# Nanobody substitutions against a Chloroflexota nucleotidyltransferase

A glutamate on a target helix, touched by two framework residues and one CDR2 residue, was the most distinctive feature of the site where the starting nanobody (VHH) lay. The target was a nucleotidyltransferase from a Chloroflexota bacterium, or possibly one domain of it. All structures and outcomes here were computed and have not been tested experimentally.

Target sequence: MVESIDDRLNLARELLQVARDEFAKAEEAKGRAAVIGLRNACGKGWLAALEATNWYFLMQGVSESQLPENDRGRKYFAAQYMDRSMRRAYLEMRETFHIDGYYDASVDFDDMPRHFSELEEYIDAMEESGRNGSG

Starting nanobody: DVQLVESGGGLVQAGGSLGLSCAASGTTFNIVLPGWYRQAPGKQREMVATSSDTGVLLYADSAKGRFTISRDNAKNTVYLQMNSLKPEDTAVYYCNYVQLRGDGTLKYYWGQGTQVTVSS

Backbone model:
């Protein structure tokens, strides 16, 4: 089996598109189904952010076995490998998709297109920073 | 553990069709994105089609209108029907499953690949 370091980045973009499509379905739903759909879409968005973040860590030389598996570890690695603006962007993705979206289901439906655009920008920033070899 | 077995590859003339299948066995809980990828010699592996756990379908631009992904959940099998094949579709095709683990992280499973060769 041939593995590619870019698999995680590619999956991040796929998860973003899945999240957008799941959100579109949630917008057509009513009541509890709409809320469940919103949580699912935000969950996919958070997984997209995680995969892009982990890809960035791999590009910095972190091995697959050393990738963080929890929030404390990811904050530690962010402090080591990200500048201030990247760390803030990571924390904003976590707040929006993980905390407010998935756990609390408190994100406004009207804000979701903007949140998805911000997630896309986050993934793009991770790719740009990772490929430029900044270290 | 998840084990993936692809089948259906082969040699076909341009304009022809092939159907690929991927049978999954093992602990197939929480599979988020079963899908098909391909890698041509000298190129990076690229997504061809994926089918999410909620029924969302994604296709690469090069596959839209020609390829169809489908699933049979009872058989733990995902399919890729490829029509109107072109020489540029020549590649090793890989099945991929992405599993969401209990700790919130993703685990990737890949098949061994099946060769598709499209002659002009």
């Amino acid at each position: 089996m041939v593995e590619s370091i870019d698999d995680r980045l590619n999956l991040a973009r796929e998860l973003l598109q899945v999240a957008r499509d799941e959100f579109a379905k949630a917008e057509e739903a009513k009541g509890r189904a709409a809320v469940i759909g919103l949580r699912n879409a935000c969950g996919k968005g958070w997984l997209a952010a995680l995969e892009a973040t982990n890809w960035y860590f791999l590009m910095q030389g972190v091995s697959e076995s050393q990738l963080p598996e929890n929030d404390r570890g990811r904050k530690y690695f962010a402090a080591q490998y990200m500048d201030r603006s990247m760390r803030r962007a990571y924390l904003e993705m976590r707040e929006t998709f993980h905390i407010d979206g998935y756990y609390d289901a408190s994100v406004d439906f009207d804000d979701m297109p903007r949140h998805f655009s911000e997630l896309e920008e986050y993934i793009d920033a991770m790719e740009e920073s990772g490929r430029n070899g900044s270290g | 553990d998840v084990q993936l077995v692809e089948s259906g590859g082969g040699l076909v003339q341009a304009g022809g069709s092939l159907g690929l299948s991927c049978a999954a066995s093992g602990t197939t809980f929480n599979i988020v994105l079963p899908g098909w990828y391909r890698q041509a010699p000298g190129k990076q592996r690229e997504m061809v089609a994926t089918s999410s756990d909620t029924g969302v379908l994604l296709y690469a631009d090069s596959a839209k209108g020609r390829f169809t992904i489908s699933r049979d959940n009872a058989k733990n099998t995902v399919y890729l029907q490829m029509n109107s094949l072109k020489p540029e579709d020549t590649a090793v095709y890989y099945c991929n499953y992405v599993q969401l683990r209990g700790d919130g992280t993703l685990k990737y499973y890949w098949g061994q690949g099946t060769q598709v060769t499209v002659s002009s």

Numbering runs sequentially along each chain, without an antibody scheme. The glutamate was target E14, met by binder Y37, M47 and L58. CDR2 also covered target V18 through K25, while CDR3 lay against target L11, L47 and E51. Each candidate was built on and compared with the template, the best design up to that point.

## L33A, L58Y and G104S

The L33A/L58Y/G104S candidate looked like a large step backward in the prediction. Binder L33 in CDR1 had rested on target L15, binder L58 in CDR2 had covered target E14, Q17 and V18, and binder G104 in CDR3 had grazed target L47 and L50. The candidate could not be placed reliably. Shrinking one leucine and enlarging the other may have spoiled the fit, but the three effects were inseparable. The template was retained.

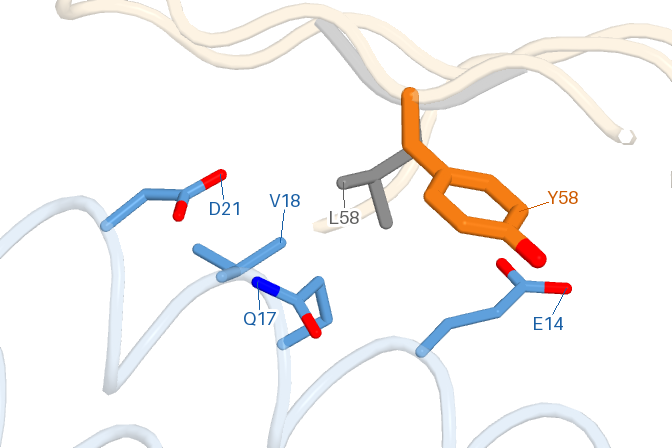
L58Y overlaid on the earlier pose near target E14, Q17, V18 and D21, with the old side chain gray, the new one orange and target residues blue. Throughout, dashed lines are the polar contacts of just the one model drawn; a bond that most other predictions lack is treated as absent in the text.

## L57T

The predicted interaction with the target suffered with L57T. Neither side chain at this CDR2 position made steady target contact. Elsewhere, binder S52 gained a hydrogen bond to target E22, but binder L100 left target L47 and binder W110 left target M1. The branched threonine may have shifted the loop, an indirect effect that the contacts could not establish. Leucine stayed.

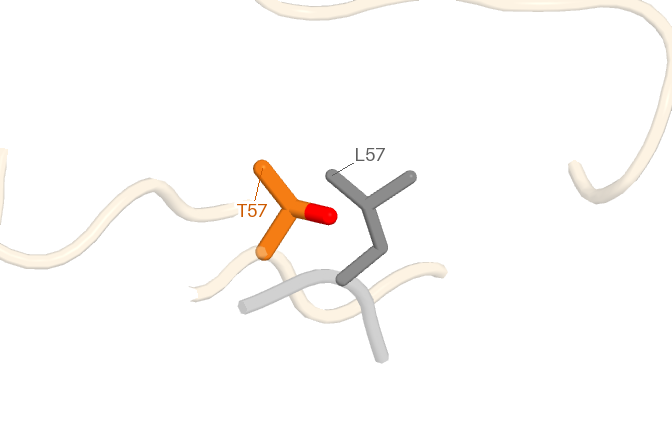
L57T, with no target residue near enough to be drawn.

## Y108Q

The Y108Q candidate was expected to bind more strongly than the template. The CDR3 tyrosine had packed against target R8 and L11 and hydrogen-bonded to target E51. Glutamine kept the L11 contact, lay against target D7 and hydrogen-bonded to its backbone.

Contacts around target E14 were also redistributed: binder L33 and T50 engaged it, the latter with a hydrogen bond, as binder M47 and L58 withdrew. A slimmer, flexible side chain may have let the nanobody settle differently. This candidate became the template.

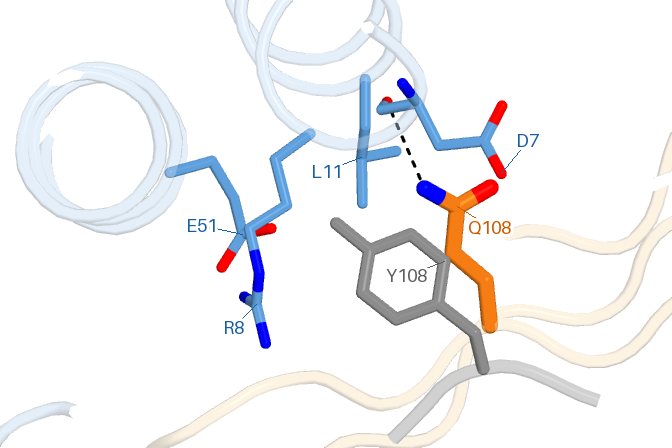
Y108Q beside target D7, R8, L11 and E51.

## G55Y

Predicted binding by the G55Y candidate trailed far behind that of the template. The CDR2 glycine had only brushed target K25, and with tyrosine no dependable pose emerged. Glycine permits tight turns and takes up little room, so the ring may have strained the loop or crowded the target helix. The substitution was dropped.

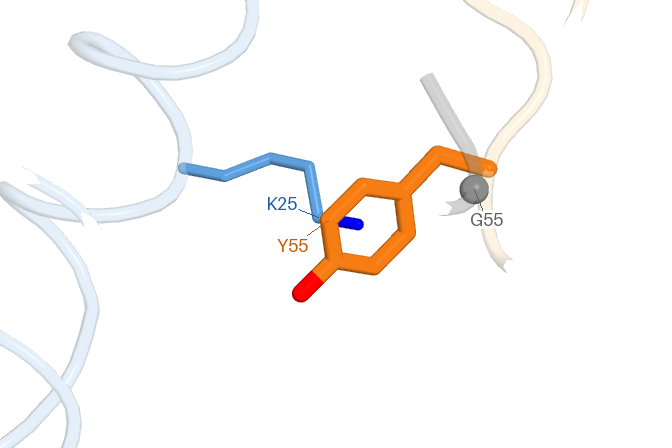
G55Y overlaid on the earlier pose beside target K25.

## L57H, T105R and L106F

Together, L57H, T105R and L106F appeared to be a major setback for modelled binding. In CDR2, H57 lost the leucine's marginal contact with target D21. In CDR3, R105 turned a glancing contact with target E69 into a salt bridge, and F106 added target L15 to the leucine's partners, target L11, L47 and E51.

Binder D103 also gained a salt bridge to target R74, but binder L33 and T50 lost target E14. That loss may have outweighed the attractive new contacts, although no single substitution could be blamed. None was kept.

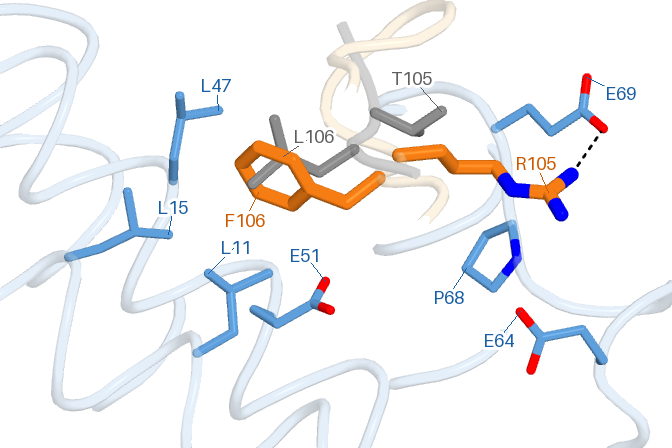
L106F and T105R among target L11, L15, L47, E51, E64, P68 and E69.

## T50R, S52N and L58V

The modelled interaction suffered badly with T50R, S52N and L58V, all in CDR2. R50 replaced a hydrogen bond to target E14 with a salt bridge, and N52 preserved the hydrogen bond to target E22 while touching target V18. The shorter V58 scarcely reached target Q17 and D21, whereas leucine had packed against both and against V18.

Binder L33, T54 and L106 each lost a packing contact too. Charge pairing apparently did not compensate for a looser fit, and the template stood.

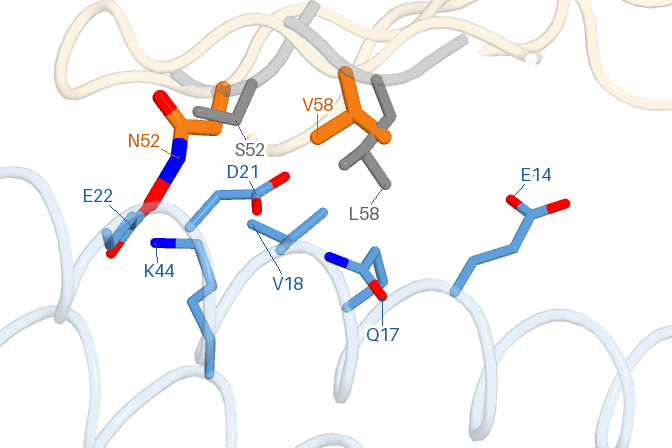
L58V and S52N near target E14, Q17, V18, D21, E22 and K44.

## L106N

The L106N candidate was expected to bind far more weakly than the template. The CDR3 leucine had lain against target L11, L47 and E51, while the asparagine variant yielded no trustworthy pose. An amide is costly to bury without hydrogen-bond partners, so it was probably ill suited to a place between two leucines. L106 remained.

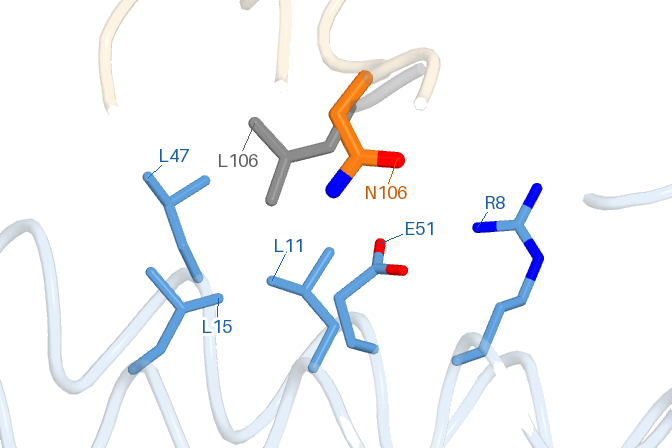
L106N overlaid on the earlier pose near target R8, L11, L15, L47 and E51.

## L33D

Computed binding by the L33D candidate fell far short of the template's. The CDR1 leucine had packed against target E14 and L15, and with aspartate the arrangement of the complex became uncertain. A carboxylate here would presumably both forfeit nonpolar contact with L15 and repel E14. The substitution was discarded.

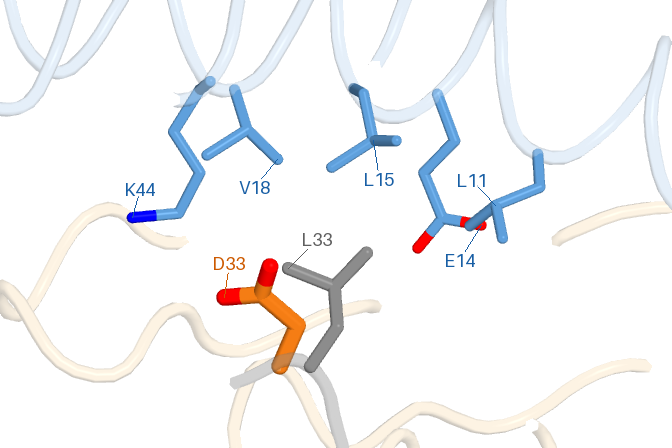
L33D overlaid on the earlier pose near target L11, E14, L15, V18 and K44.

## P34M

The P34M candidate looked like an improvement in the prediction. Neither proline nor methionine at this CDR1 position touched the target consistently, and the only contact change was that binder L106 left target L11. The contacts therefore did not explain the gain. Replacing the rigid proline may have eased the backbone beside binder L33 or improved the nanobody's internal packing. P34M joined Y108Q in the template.

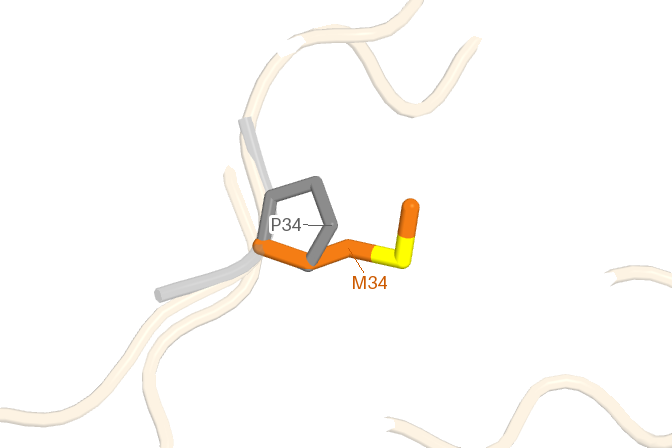
P34M, with no target residue within drawing range.

## L100N, G104F and Q108Y

The predicted interaction benefited from L100N, G104F and Q108Y, all in CDR3. N100 gave up a faint contact with target L47. The restored Y108 kept target L11 and exchanged the hydrogen bond to the target D7 backbone for one to target E51.

The largest change was at binder position 104. Glycine had only skimmed target L47 and L50, whereas phenylalanine packed against target G43, W46, L47, L50, H98 and Y102, a largely nonpolar, aromatic pocket. The backbones of binder D103 and F104 hydrogen-bonded to target R74, and binder T105 to the target E69 backbone. Filling the pocket was a plausible cause, but this candidate did not isolate it. All three substitutions entered the template.

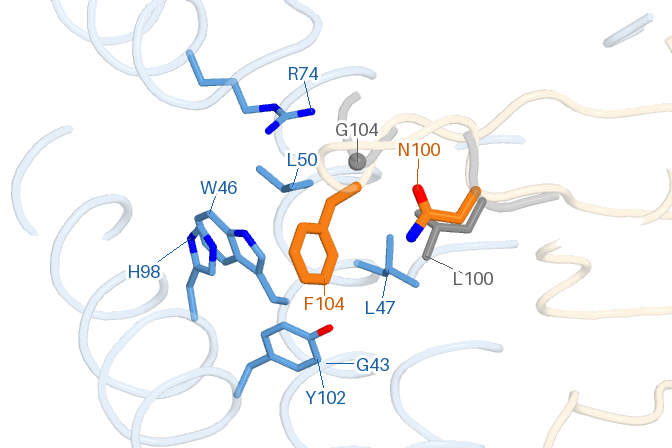
G104F and L100N with target G43, W46, L47, L50, R74, H98 and Y102.

## V56N

The V56N candidate was expected to bind on a par with the template. The CDR2 valine had packed against target V18, D21 and E22. Asparagine kept only D21 and hydrogen-bonded to target K25, while binder T54 lost its backbone hydrogen bond to that lysine. The exchange seemed roughly even, as might suit a position bordered by charged residues. Valine was retained.

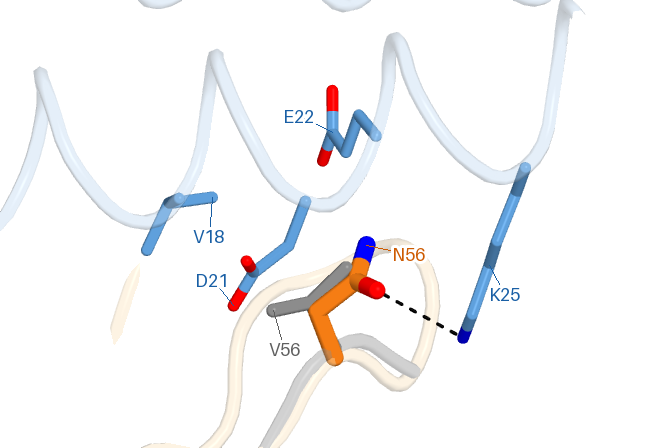
V56N beside target V18, D21, E22 and K25.

## T105H

Modelled binding by the T105H candidate resembled that of the template. The CDR3 threonine had hydrogen-bonded to target R74 and the target E69 backbone. Histidine lost both bonds but still lay against E69, and binder D103 gained a hydrogen bond to the target D71 backbone. The polar contacts along this target loop thus seemed replaceable. The template did not change.

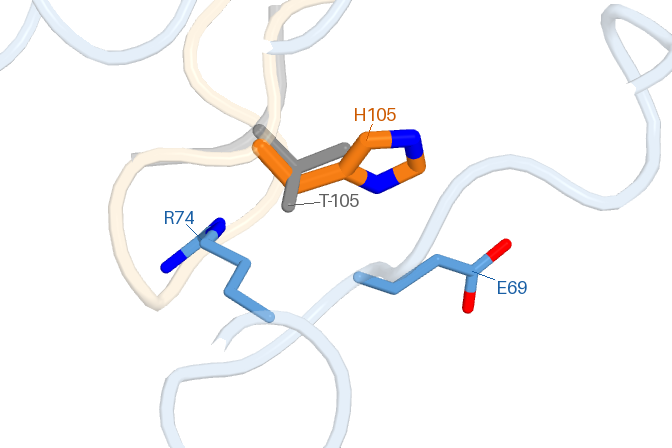
T105H beside target E69 and R74.

## S52R, D53L and L58A

The S52R/D53L/L58A candidate looked like a severe regression in the prediction. In CDR2, S52 had hydrogen-bonded to target E22, D53 had formed a salt bridge with target K44, and L58 had covered target E14, Q17 and V18. No credible pose was obtained after substitution. Crowding by arginine, loss of a polar partner for K44 and loss of leucine packing could each have contributed. The set was rejected.

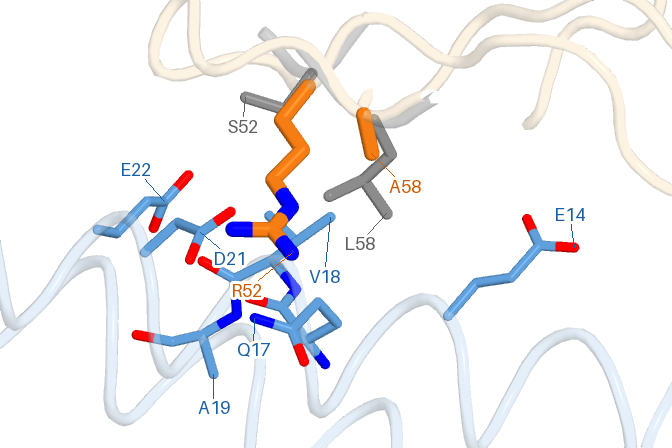
S52R and L58A overlaid on the earlier pose near target E14, Q17, V18, A19, D21 and E22.

## D53N

The computed interaction was essentially unaffected by D53N. The CDR2 aspartate had paired with target K44 but also sat close to the like charge of target E22. Neutral asparagine hydrogen-bonded to K44 instead, so weaker attraction and relieved repulsion may have cancelled. Aspartate stayed.

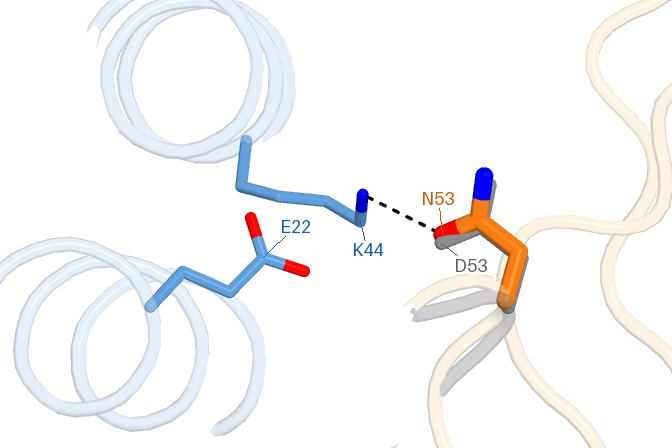
D53N with target E22 and K44.

## F104K

The F104K candidate was expected to bind more weakly than the template. Lysine still touched target L47 and L50 but lost target G43, W46, H98 and Y102. The backbone hydrogen bonds from binder positions 103 and 104 to target R74 disappeared, as did the contacts of binder T105 with target E69. A narrow, charged chain apparently could neither fill the pocket nor steady CDR3 as the ring had. Phenylalanine was kept.

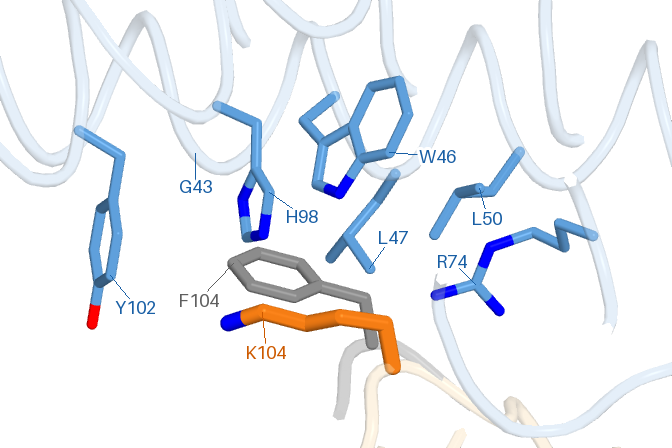
F104K among target G43, W46, L47, L50, R74, H98 and Y102.

## Y108L

Predicted binding by the Y108L candidate was comparable to that of the template. Leucine preserved this CDR3 position's packing against target L11 but could not hydrogen-bond to target E51, suggesting that the bond was dispensable. Binder V56 gained contact with target K25, and binder F104 lost target G43. Tyrosine remained.

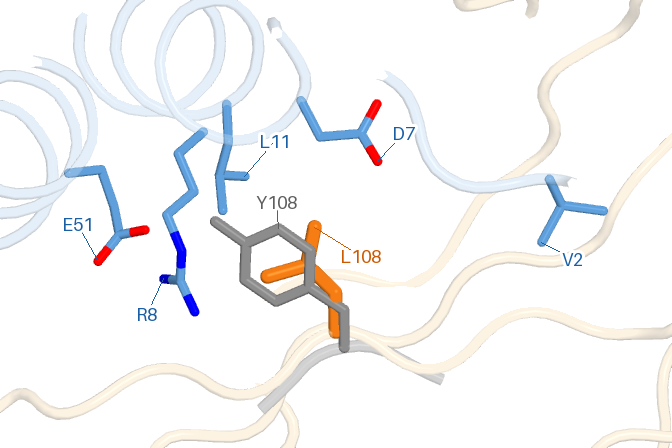
Y108L near target V2, D7, R8, L11 and E51.

## The resulting design and the target's preferences

The best design carried P34M, L100N and G104F, with position 108 back at its original tyrosine. Its predicted binding far surpassed that of the starting nanobody, and its interface was modelled with confidence.

Final nanobody: DVQLVESGGGLVQAGGSLGLSCAASGTTFNIVLMGWYRQAPGKQREMVATSSDTGVLLYADSAKGRFTISRDNAKNTVYLQMNSLKPEDTAVYYCNYVQNRGDFTLKYYWGQGTQVTVSS

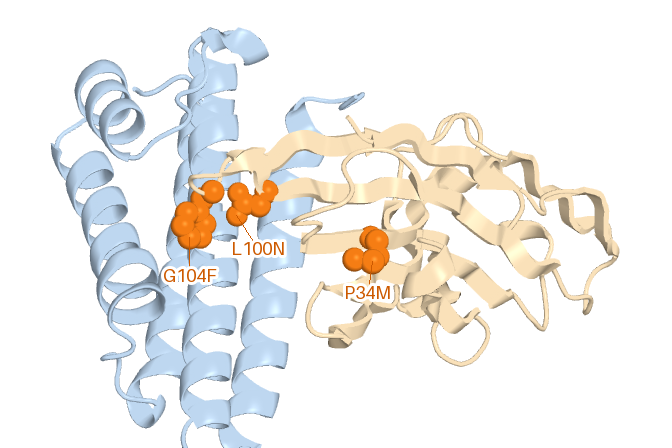
The final complex, with the target pale blue, the binder pale orange and side chains differing from the start shown as orange spheres.

The predictions favored nonpolar packing along the target helices: an aromatic ring at binder position 104 in the pocket lined by target W46, L47, L50, H98 and Y102, leucine at binder 33 against target L15, and leucine at binder 106 against target L47. Leucine at binder 58, over target E14, Q17 and V18, also appeared preferable, although it was only replaced in combinations. Away from direct contact, methionine was favored over proline at binder 34, and leucine over threonine at binder 57.

Around these anchors, binder Y37 hydrogen-bonded to target E14, and binder S52 and T54 to target E22. Other positions were flexible in the predictions: binder 53 accepted aspartate or asparagine opposite target K44, binder 56 valine or asparagine, and binder 105 threonine or histidine. At binder 108, tyrosine, glutamine and leucine all maintained contact with target L11.

The predictions disfavored charge at binder 33 or 104, a small polar residue at binder 106 and a bulky replacement for binder G55. Added salt bridges did not rescue candidates that lost contacts elsewhere, so the safer course suggested was to preserve the packing first.